# Designing a Two-Helix Grip on an Rrf2-Family Regulator

## The site and its chemistry

The target is an Rrf2-family transcriptional regulator from Spartinivicinus, a member of a family of bacterial DNA-binding proteins. Its site poses a mixed problem. Greasy side chains such as Leu15, Phe115, Leu127 and Leu137 need covering, but charged ones, including Arg5, Asp8, Arg12, Glu110 and Asp130, sit among them. A binder must bury the first group without leaving the second poorly matched.

The starting design is a 63-residue minibinder that touches the target with helix 1, helix 3 and the loop just before helix 3. Mutations were tried in rounds, each on the best design so far, the incumbent. Every structure was modelled, and every change in binding was predicted, not measured.

Target sequence: MQLNRFTDYSIRVLLYASVNREQLITMASVAAFYHVSVEHMRKVVHNLAKLNYIKTYKGKNGGFELACDPTEINLGHVIREIEGLTPLINCEKEECRLNPQCTLKGILREAQMAFISSLEQYTLADLVTDQFMQKSLNIQLIQKS

Starting binder sequence: SDDDDDFENNDQKAFALALAAIVLIKRGMPELAEEVLKEAEKIANSELMKIFIKIVKKMAKKS

In silico complex, binder last:
Amino acid sequence: MQLNRFTDYSIRVLLYASVNREQLITMASVAAFYHVSVEHMRKVVHNLAKLNYIKTYKGKNGGFELACDPTEINLGHVIREIEGLTPLINCEKEECRLNPQCTLKGILREAQMAFISSLEQYTLADLVTDQFMQKSLNIQLIQKS
Amino acid sequence: SDDDDDFENNDQKAFALALAAIVLIKRGMPELAEEVLKEAEKIANSELMKIFIKIVKKMAKKS
Repeated sequence: MQLNRFTDYSIRVLLYASVNREQLITMASVAAFYHVSVEHMRKVVHNLAKLNYIKTYKGKNGGFELACDPTEINLGHVIREIEGLTPLINCEKEECRLNPQCTLKGILREAQMAFISSLEQYTLADLVTDQFMQKSLNIQLIQKS
Repeated sequence: SDDDDDFENNDQKAFALALAAIVLIKRGMPELAEEVLKEAEKIANSELMKIFIKIVKKMAKKS
């Protein structure tokens, strides 16, 4: 699990789609909102559509929308599906300076699992309606577009 | 010479700090965990990482 830029864009698209449910979203509009290329957004939306979080509609008047209600979209499940369950530290591949059976590897694995379990307590709706979420993500600005 | 690699590198550092804070919380040291989370917030770049840090801060206050 590496929480890279592709994962960040994926969460941003889902949040944008959660508050803009009354009309189809264009690649141009979400890319402009987040100041990223349309090419990057297309890749992100394509992957989310493969995972059944997004429905896409082809054509000039097409776009995309959230595939289901935000209350049905679990944050922990989304992160697991995008990132997979690979260990945070792969000592065998990255020439770990620590012993492969060391206590640190075990502690970090436990922390990673606990963090995922905590994310599984939140839905996409919780992120867009909760006060801590609104402070973090400028939800008011999303609703005006 | 752009910041894309530094973006992910700083987010990986912030994530490692947030994981360390979870360990501190589980060991009964939530005040130290909050100190570590302050450092994570300073370097977090992505919205996802900022959300994660806020979730871990809630965990520290519940313990």

## Where helix 3 begins

The first round combined Ser46→Tyr + Glu47→Gln + Leu48→Lys + Val56→Trp. Together they were predicted to diminish binding greatly, so the incumbent stayed. In it, the backbones of Glu47 and Leu48 hydrogen-bonded to the target's Asp8, and Leu48 also lay against the target's Ile79. The variant's pose was too uncertain to compare contacts. Lysine's charge may suit the greasy spot near Ile79 poorly, but four mutations arrived together and none can be singled out.

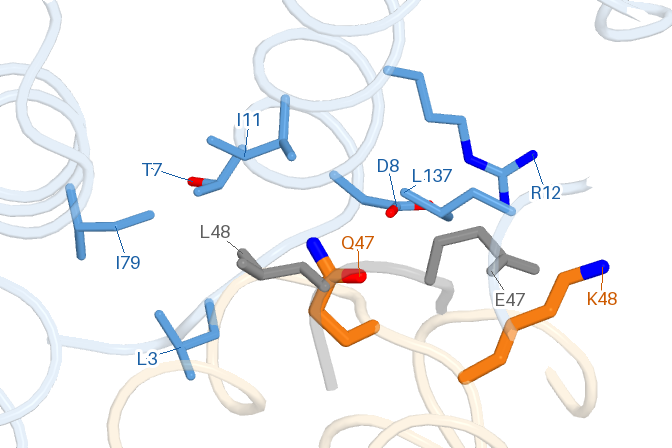
Glu47→Gln and Leu48→Lys laid onto the earlier design's pose, with old side chains gray, new ones orange and target residues, including Asp8, Arg12, Ile79 and Leu137, blue. Throughout, dashed lines are the polar contacts of just the one model drawn; the discussion ignores those that don't recur across predictions.

The next round tested Glu47→Met alone. This mutation was predicted to boost binding, and it became the incumbent. Glu47 had rested on the target's Arg12 and Leu137. Met47 kept both contacts and the backbone hydrogen bond to Asp8, and added the target's Leu15. An uncharged, greasy side chain probably suits the two leucines better than a carboxylate does.

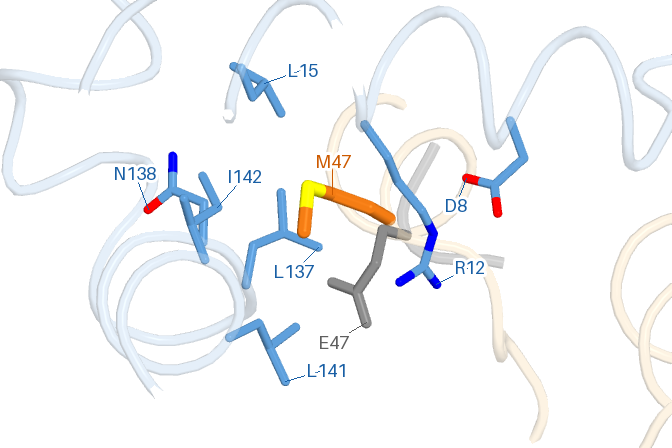
Glu47→Met beside the target's Asp8, Arg12, Leu15 and Leu137.

## The faces of helices 1 and 3

Val23→His + Ile55→Met + Lys58→Ile came next. The trio was a poorer predicted binder, and was dropped. In the incumbent, Val23 on helix 1 had no steady contact, while on helix 3 Ile55 met the target's Tyr122 and Lys58 lay along its Phe132. The new side chains could not be placed reliably, so the contacts do not explain the loss.

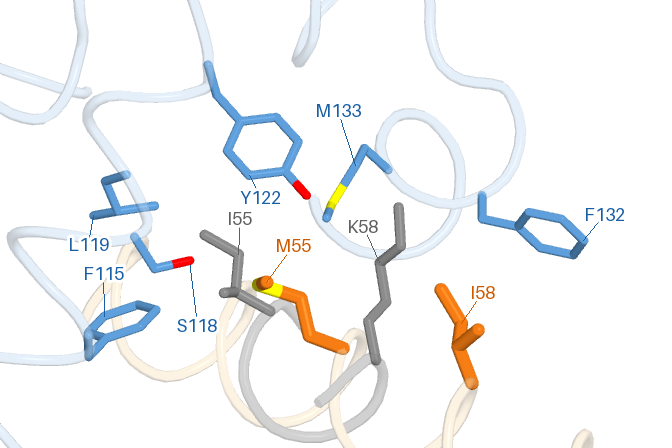
Ile55→Met and Lys58→Ile near the target's Phe115, Leu119, Tyr122 and Phe132.

The following round changed one helix 3 residue, Ile51→Asn. It was computed to be highly unfavorable, and the incumbent stood. Ile51 had packed against the target's Leu127. No reliable pose emerged for Asn51, but a polar amide is likely to be a bad exchange for a greasy side chain beside leucine.

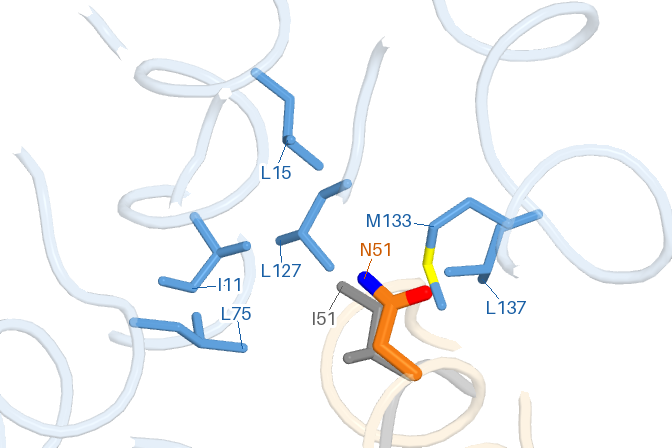
Ile51→Asn laid onto the earlier design's pose, with the target's Leu15, Leu127, Met133 and Leu137.

Leu19→Phe + Asn45→Arg + Ile51→Met followed. The predicted effect was negative, and none was kept. Leu19, on helix 1, had covered the target's Ala111, and Asn45, in the loop, had only grazed its Arg12. Placing a second positive charge near Arg12 may have hurt, though the modelled pose was unclear and the three effects cannot be separated.

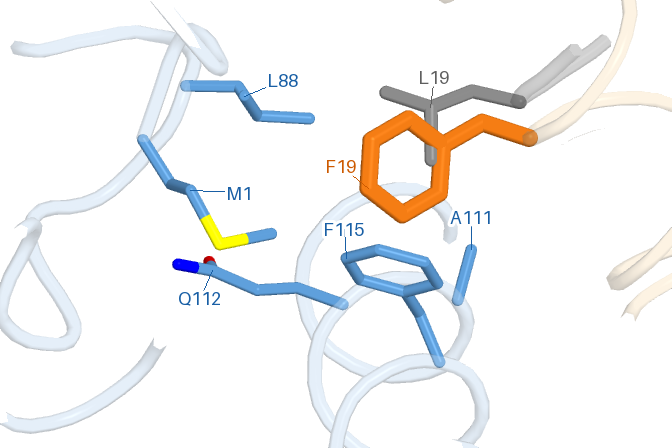
Leu19→Phe near the target's Leu88, Ala111, Gln112 and Phe115.

The same three positions then changed differently: Leu19→Asp + Asn45→Tyr + Ile51→Ala. This set was predicted to be very harmful, leaving the incumbent in place. Asp19 puts a charge where leucine had met Ala111, and Ala51 offers less greasy surface to Leu127. Either could contribute, but again the contacts were not resolved.

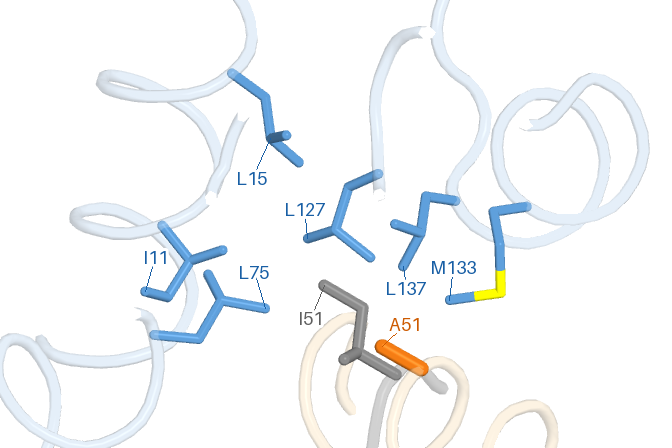
Ile51→Ala near the target's Leu15, Leu75, Leu127 and Leu137.

Another round altered helix 3 at four places, Lys50→Asn + Phe52→Leu + Ile55→Pro + Val56→Met. Binding was predicted to fall sharply, so the incumbent remained. Phe52 had packed on the target's Phe115 and Ile55 on its Tyr122, whereas Lys50 and Val56 had no steady contacts. Proline fits poorly inside a helix, which is a plausible cause, though not an isolated one, and the pose was uncertain.

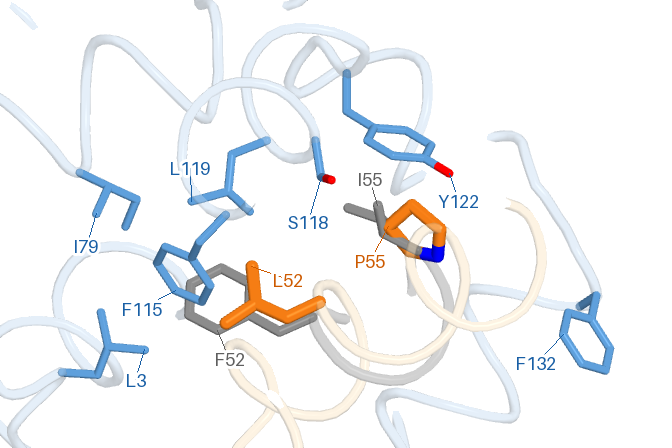
Phe52→Leu and Ile55→Pro near the target's Phe115, Leu119, Tyr122 and Phe132.

## The end of helix 1 and the far half of helix 3

Lys26→Ile was tried alone near the end of helix 1. It was predicted to be harmless, leaving binding about level, and was not carried forward. Lys26 had only brushed the target's Glu110 and Ala114, while Ile26 packed on Glu110. Leu19 also gained the target's Leu88, but Leu48 lost Ile79, so gains and losses may have roughly cancelled.

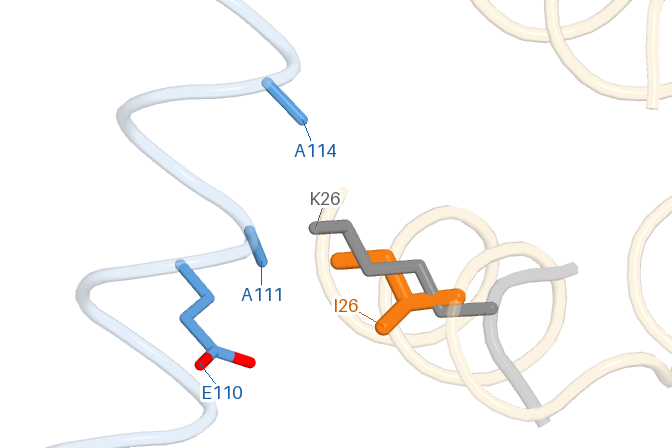
Lys26→Ile beside the target's Glu110, Ala111 and Ala114.

Asp4→Glu + Leu19→Thr + Ile51→Leu + Met59→Phe spanned both helices. The combination was a much poorer predicted binder, and the incumbent held. Asp4 had formed a salt bridge with the target's Arg5, and Met59 had lightly touched its Ser118. Thr19 is smaller and more polar than the leucine that had covered Ala111, a possible weakness, but no clear pose was available to test that.

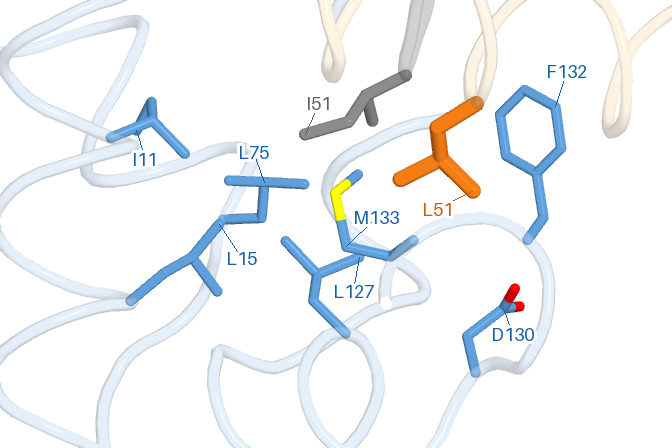
Ile51→Leu near the target's Leu15, Leu127, Phe132 and Met133.

Next came Ile22→Val + Phe52→Met + Lys54→Phe + Ile55→Val. The set was computed to be favorable, and all four mutations entered the incumbent. The binder's pose shifted. Lys54 had packed on the target's Phe132 and Met133; Phe54 instead met Leu127, Asp130 and Met133. Met52 kept Phe115 and added Met1, Val22 settled on Ala111, and Val55 reached Phe115, Ser118 and Leu119 as well as Tyr122. Lys58 and Met59 gained contacts too, although Phe15 lost Phe115. More greasy contact probably helped, but the gain belongs to the group.

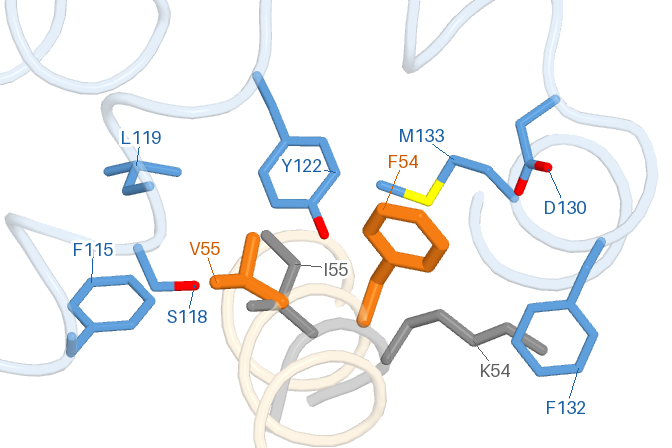
Lys54→Phe and Ile55→Val near the target's Phe115, Tyr122, Asp130 and Met133.

Val55→Ile then restored the original residue at that one position. Predicted binding was essentially unchanged, and Val55 stayed. Both side chains packed on the target's Phe115, Ser118, Leu119 and Tyr122. This suggests that the valine itself added little to the previous round's gain.

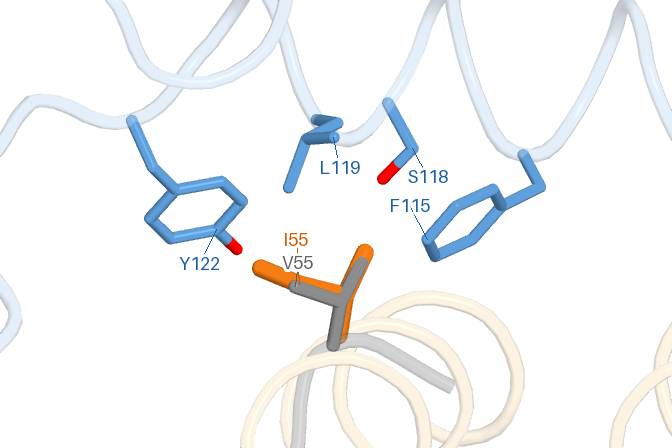
Val55→Ile against the target's Phe115, Ser118, Leu119 and Tyr122.

## Around Leu48 and the target's first residues

Asp11→Tyr + Arg27→Pro + Asn45→Ile + Leu48→Val was the next combination. It was predicted to diminish binding severely, and was discarded. Leu48 had touched the target's Met1, Thr7 and Ile79, with its backbone hydrogen-bonded to Asp8. Val48 kept Thr7 and gained Ile11, but lost the rest. Phe15 and Met49 also let go of the target's Leu3, while Tyr11, Pro27 and Ile45 found no firm contact. The smaller valine may cover less here, though the other mutations could matter as much.

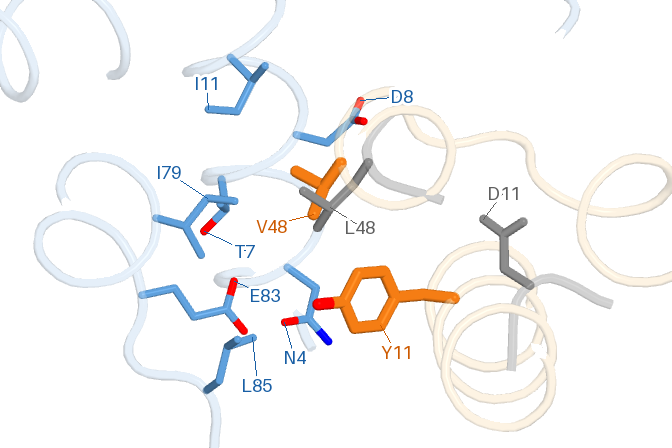
Asp11→Tyr and Leu48→Val near the target's Asn4, Thr7, Asp8, Ile11 and Ile79.

Val23→Met + Leu48→Glu + Lys58→Arg followed. The group was computed to be unfavorable, so the incumbent was unchanged. Met23 still packed on the target's Ile107, and Arg58 kept Tyr122 while gaining a salt bridge with Asp130. Glu48, however, lost the backbone hydrogen bond to Asp8 and sat close to the target's Glu83. Repulsion between those like charges may have outweighed the new salt bridge.

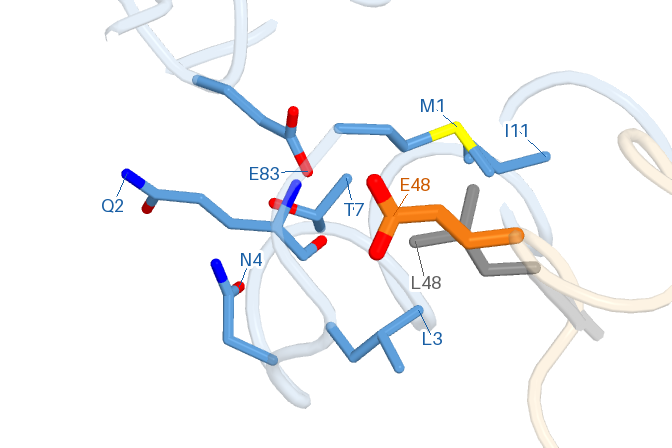
Leu48→Glu near the target's Met1, Leu3, Thr7, Ile11 and Glu83.

Val23→Pro + Lys26→Ala + Met49→Thr was tried next. These were together predicted to be very harmful, and were left behind. Pro23 still met Ile107, but Ala26 had no steady contact and Thr49 only skimmed the target's Leu3, where Met49 had packed. Contacts from Leu48, Val55 and Val56 thinned as well. A proline within helix 1 is one possible cause among three mutations.

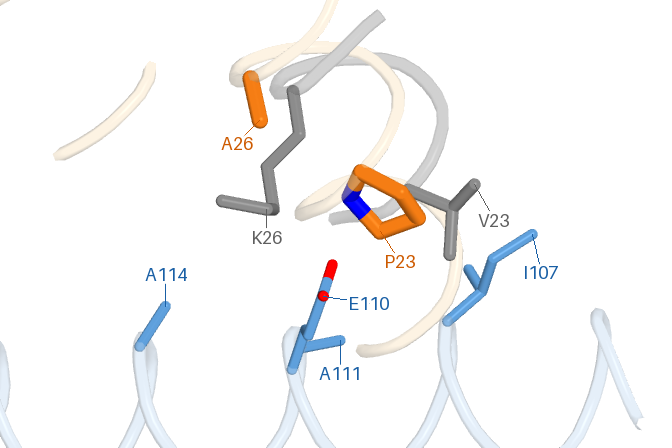
Val23→Pro and Lys26→Ala near the target's Ile107, Glu110, Ala111 and Ala114.

## Greasy and polar contacts across both helices

Val22→Thr + Met47→Thr + Phe54→Ile + Lys58→Tyr changed four contacting residues. The predicted effect was strongly negative, and the incumbent survived. Thr22 kept Ala111. Thr47 gained a hydrogen bond to the target's Arg12 but lost Leu15 and Leu137; Ile54 lost Leu127 and Asp130. Tyr58 added a hydrogen bond to Asp130, and Lys26 a salt bridge with Glu110. The new polar contacts apparently did not make up for the lost greasy ones.

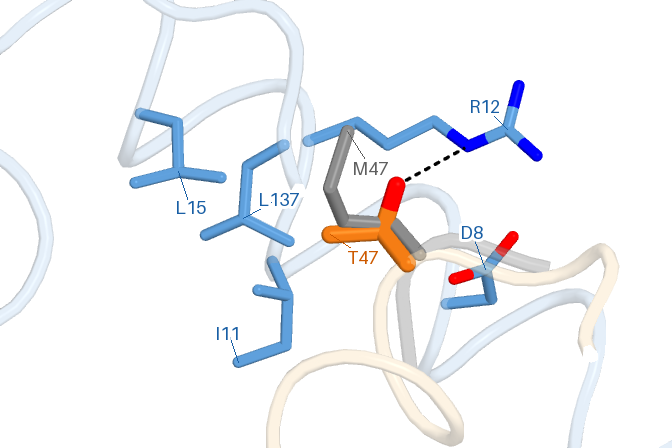
Met47→Thr near the target's Asp8, Arg12, Leu15 and Leu137.

Met49→Arg was then tested alone. It was a poorer predicted binder, and Met49 was retained. The arginine side chain exchanged packing on Leu3 for a hydrogen bond to that residue's backbone, and Phe54 lost Leu127. That hydrogen bond probably did not repay the loss of greasy packing.

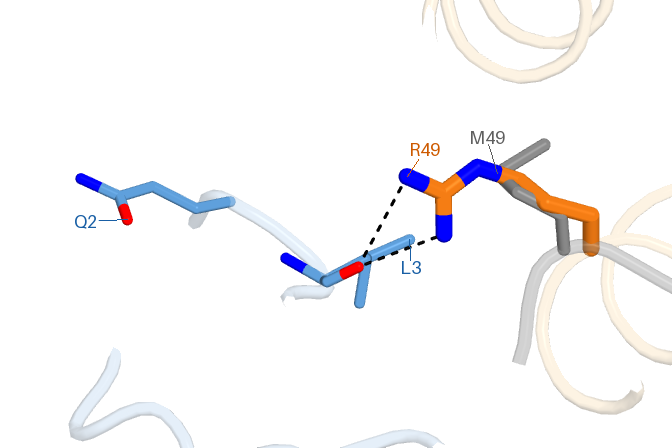
Met49→Arg beside the target's Gln2 and Leu3.

Lys26→Leu + Lys57→Arg + Ala60→Leu came next. The trio was predicted to be helpful, and became the incumbent. Leu26 packed on Glu110, Ala111 and Ala114, where Lys26 had made only light contact. Arg57 and Leu60 made no steady contacts. Lys58 gained a salt bridge with Asp130, while Val55 lost Tyr122. Leucine's better match to the two alanines may have contributed, but the mutations were not separated.

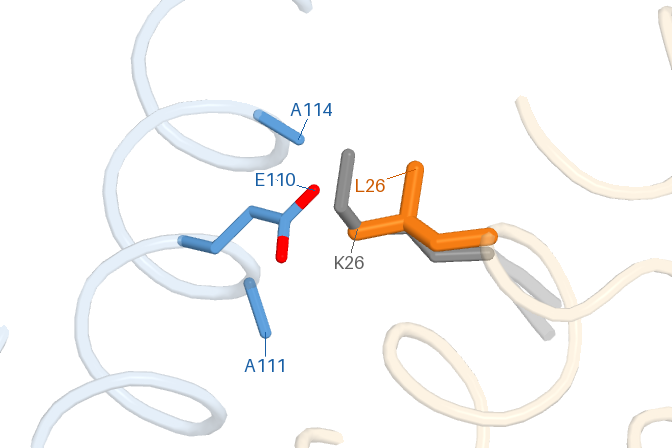
Lys26→Leu beside the target's Glu110, Ala111 and Ala114.

Leu19→Met + Lys58→Gln + Met59→Ile followed. Binding was predicted to drop heavily, and the incumbent stayed. Leu19 had packed on the target's Leu108, Ala111 and Gln112; Met19 touched only Phe115. Ile59 kept Ser118 but lost Ala114 and Phe115. Gln58 still met Tyr122 but, being neutral, could not keep the salt bridge with Asp130, which may be part of the cost.

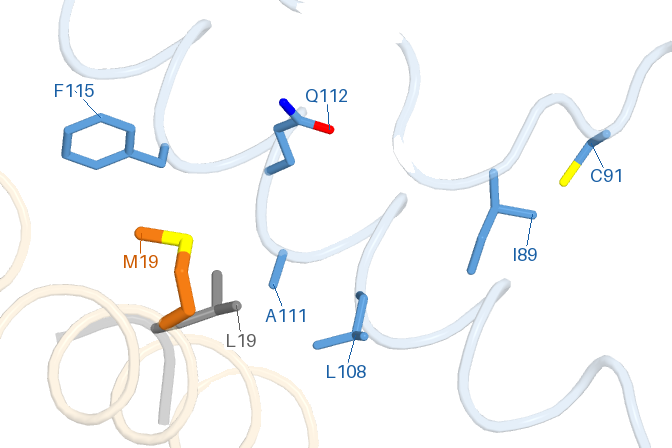
Leu19→Met near the target's Leu108, Ala111, Gln112 and Phe115.

Lys50→Arg + Val55→Thr + Val56→Met changed three residues of helix 3. They were together computed to be very unfavorable, and none was adopted. Lys50's side chain had hydrogen-bonded to the backbone of the target's Ser136; Arg50 packed on Leu137 instead. Thr55 gained a hydrogen bond to Ser118 but lost Phe115, while Met56 kept Phe115. Farther away, Asp4 lost its salt bridge with Arg5, and Leu26 lost both alanines. These scattered losses fit the result, but do not reveal which mutation caused it.

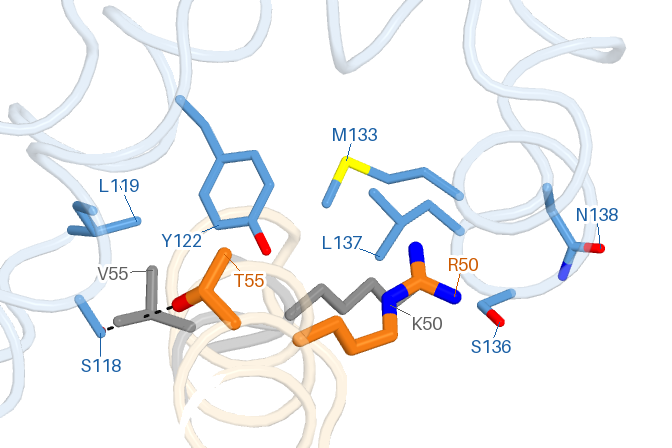
Lys50→Arg and Val55→Thr near the target's Ser118, Tyr122, Ser136 and Leu137.

## What this target wants from a binder

The best design was the incumbent formed by Lys26→Leu + Lys57→Arg + Ala60→Leu, which also carried the mutations kept earlier. It is predicted to bind far better than the starting design.

Final binder sequence: SDDDDDFENNDQKAFALALAAVVLILRGMPELAEEVLKEAEKIANSMLMKIMIFVVRKMLKKS

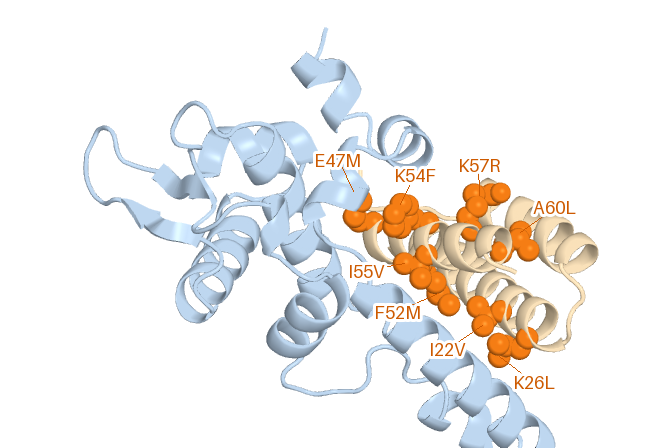
The whole final complex, with the target pale blue, the binder pale orange and the side chains that differ from the start shown as orange spheres.

The predictions favor a greasy strip on helix 3, with charge kept to a few matched places. The clearest evidence comes from mutations tested alone. At position 47, methionine is favored over glutamate beside the target's Arg12, Leu15 and Leu137. Position 51 wants a greasy side chain, not asparagine, near Leu127, and position 49 favors methionine over arginine at Leu3. Position 55 accepts valine or isoleucine about equally.

Other lessons are less certain because mutations came together. Leucine at 48 outlasted lysine, valine and glutamate, and a negative charge there lies near the target's Glu83. Phenylalanine at 54 and methionine at 52 arrived in a favorable group. On helix 1, leucine at 19 withstood every replacement tried, always in combination, and leucine at 26 came in with a helpful set, whereas isoleucine alone had been neutral in an earlier incumbent.

Among charged residues, the best design pairs Asp4 with the target's Arg5 and Lys58 with its Asp130, and Lys50 reaches the backbone of Ser136. These look worth keeping, though none was tested by itself. The predictions give reason to avoid polar or charged side chains where the target is greasy, and to be wary of proline within either helix. A new hydrogen bond or salt bridge is not enough if greasy packing is lost to make it.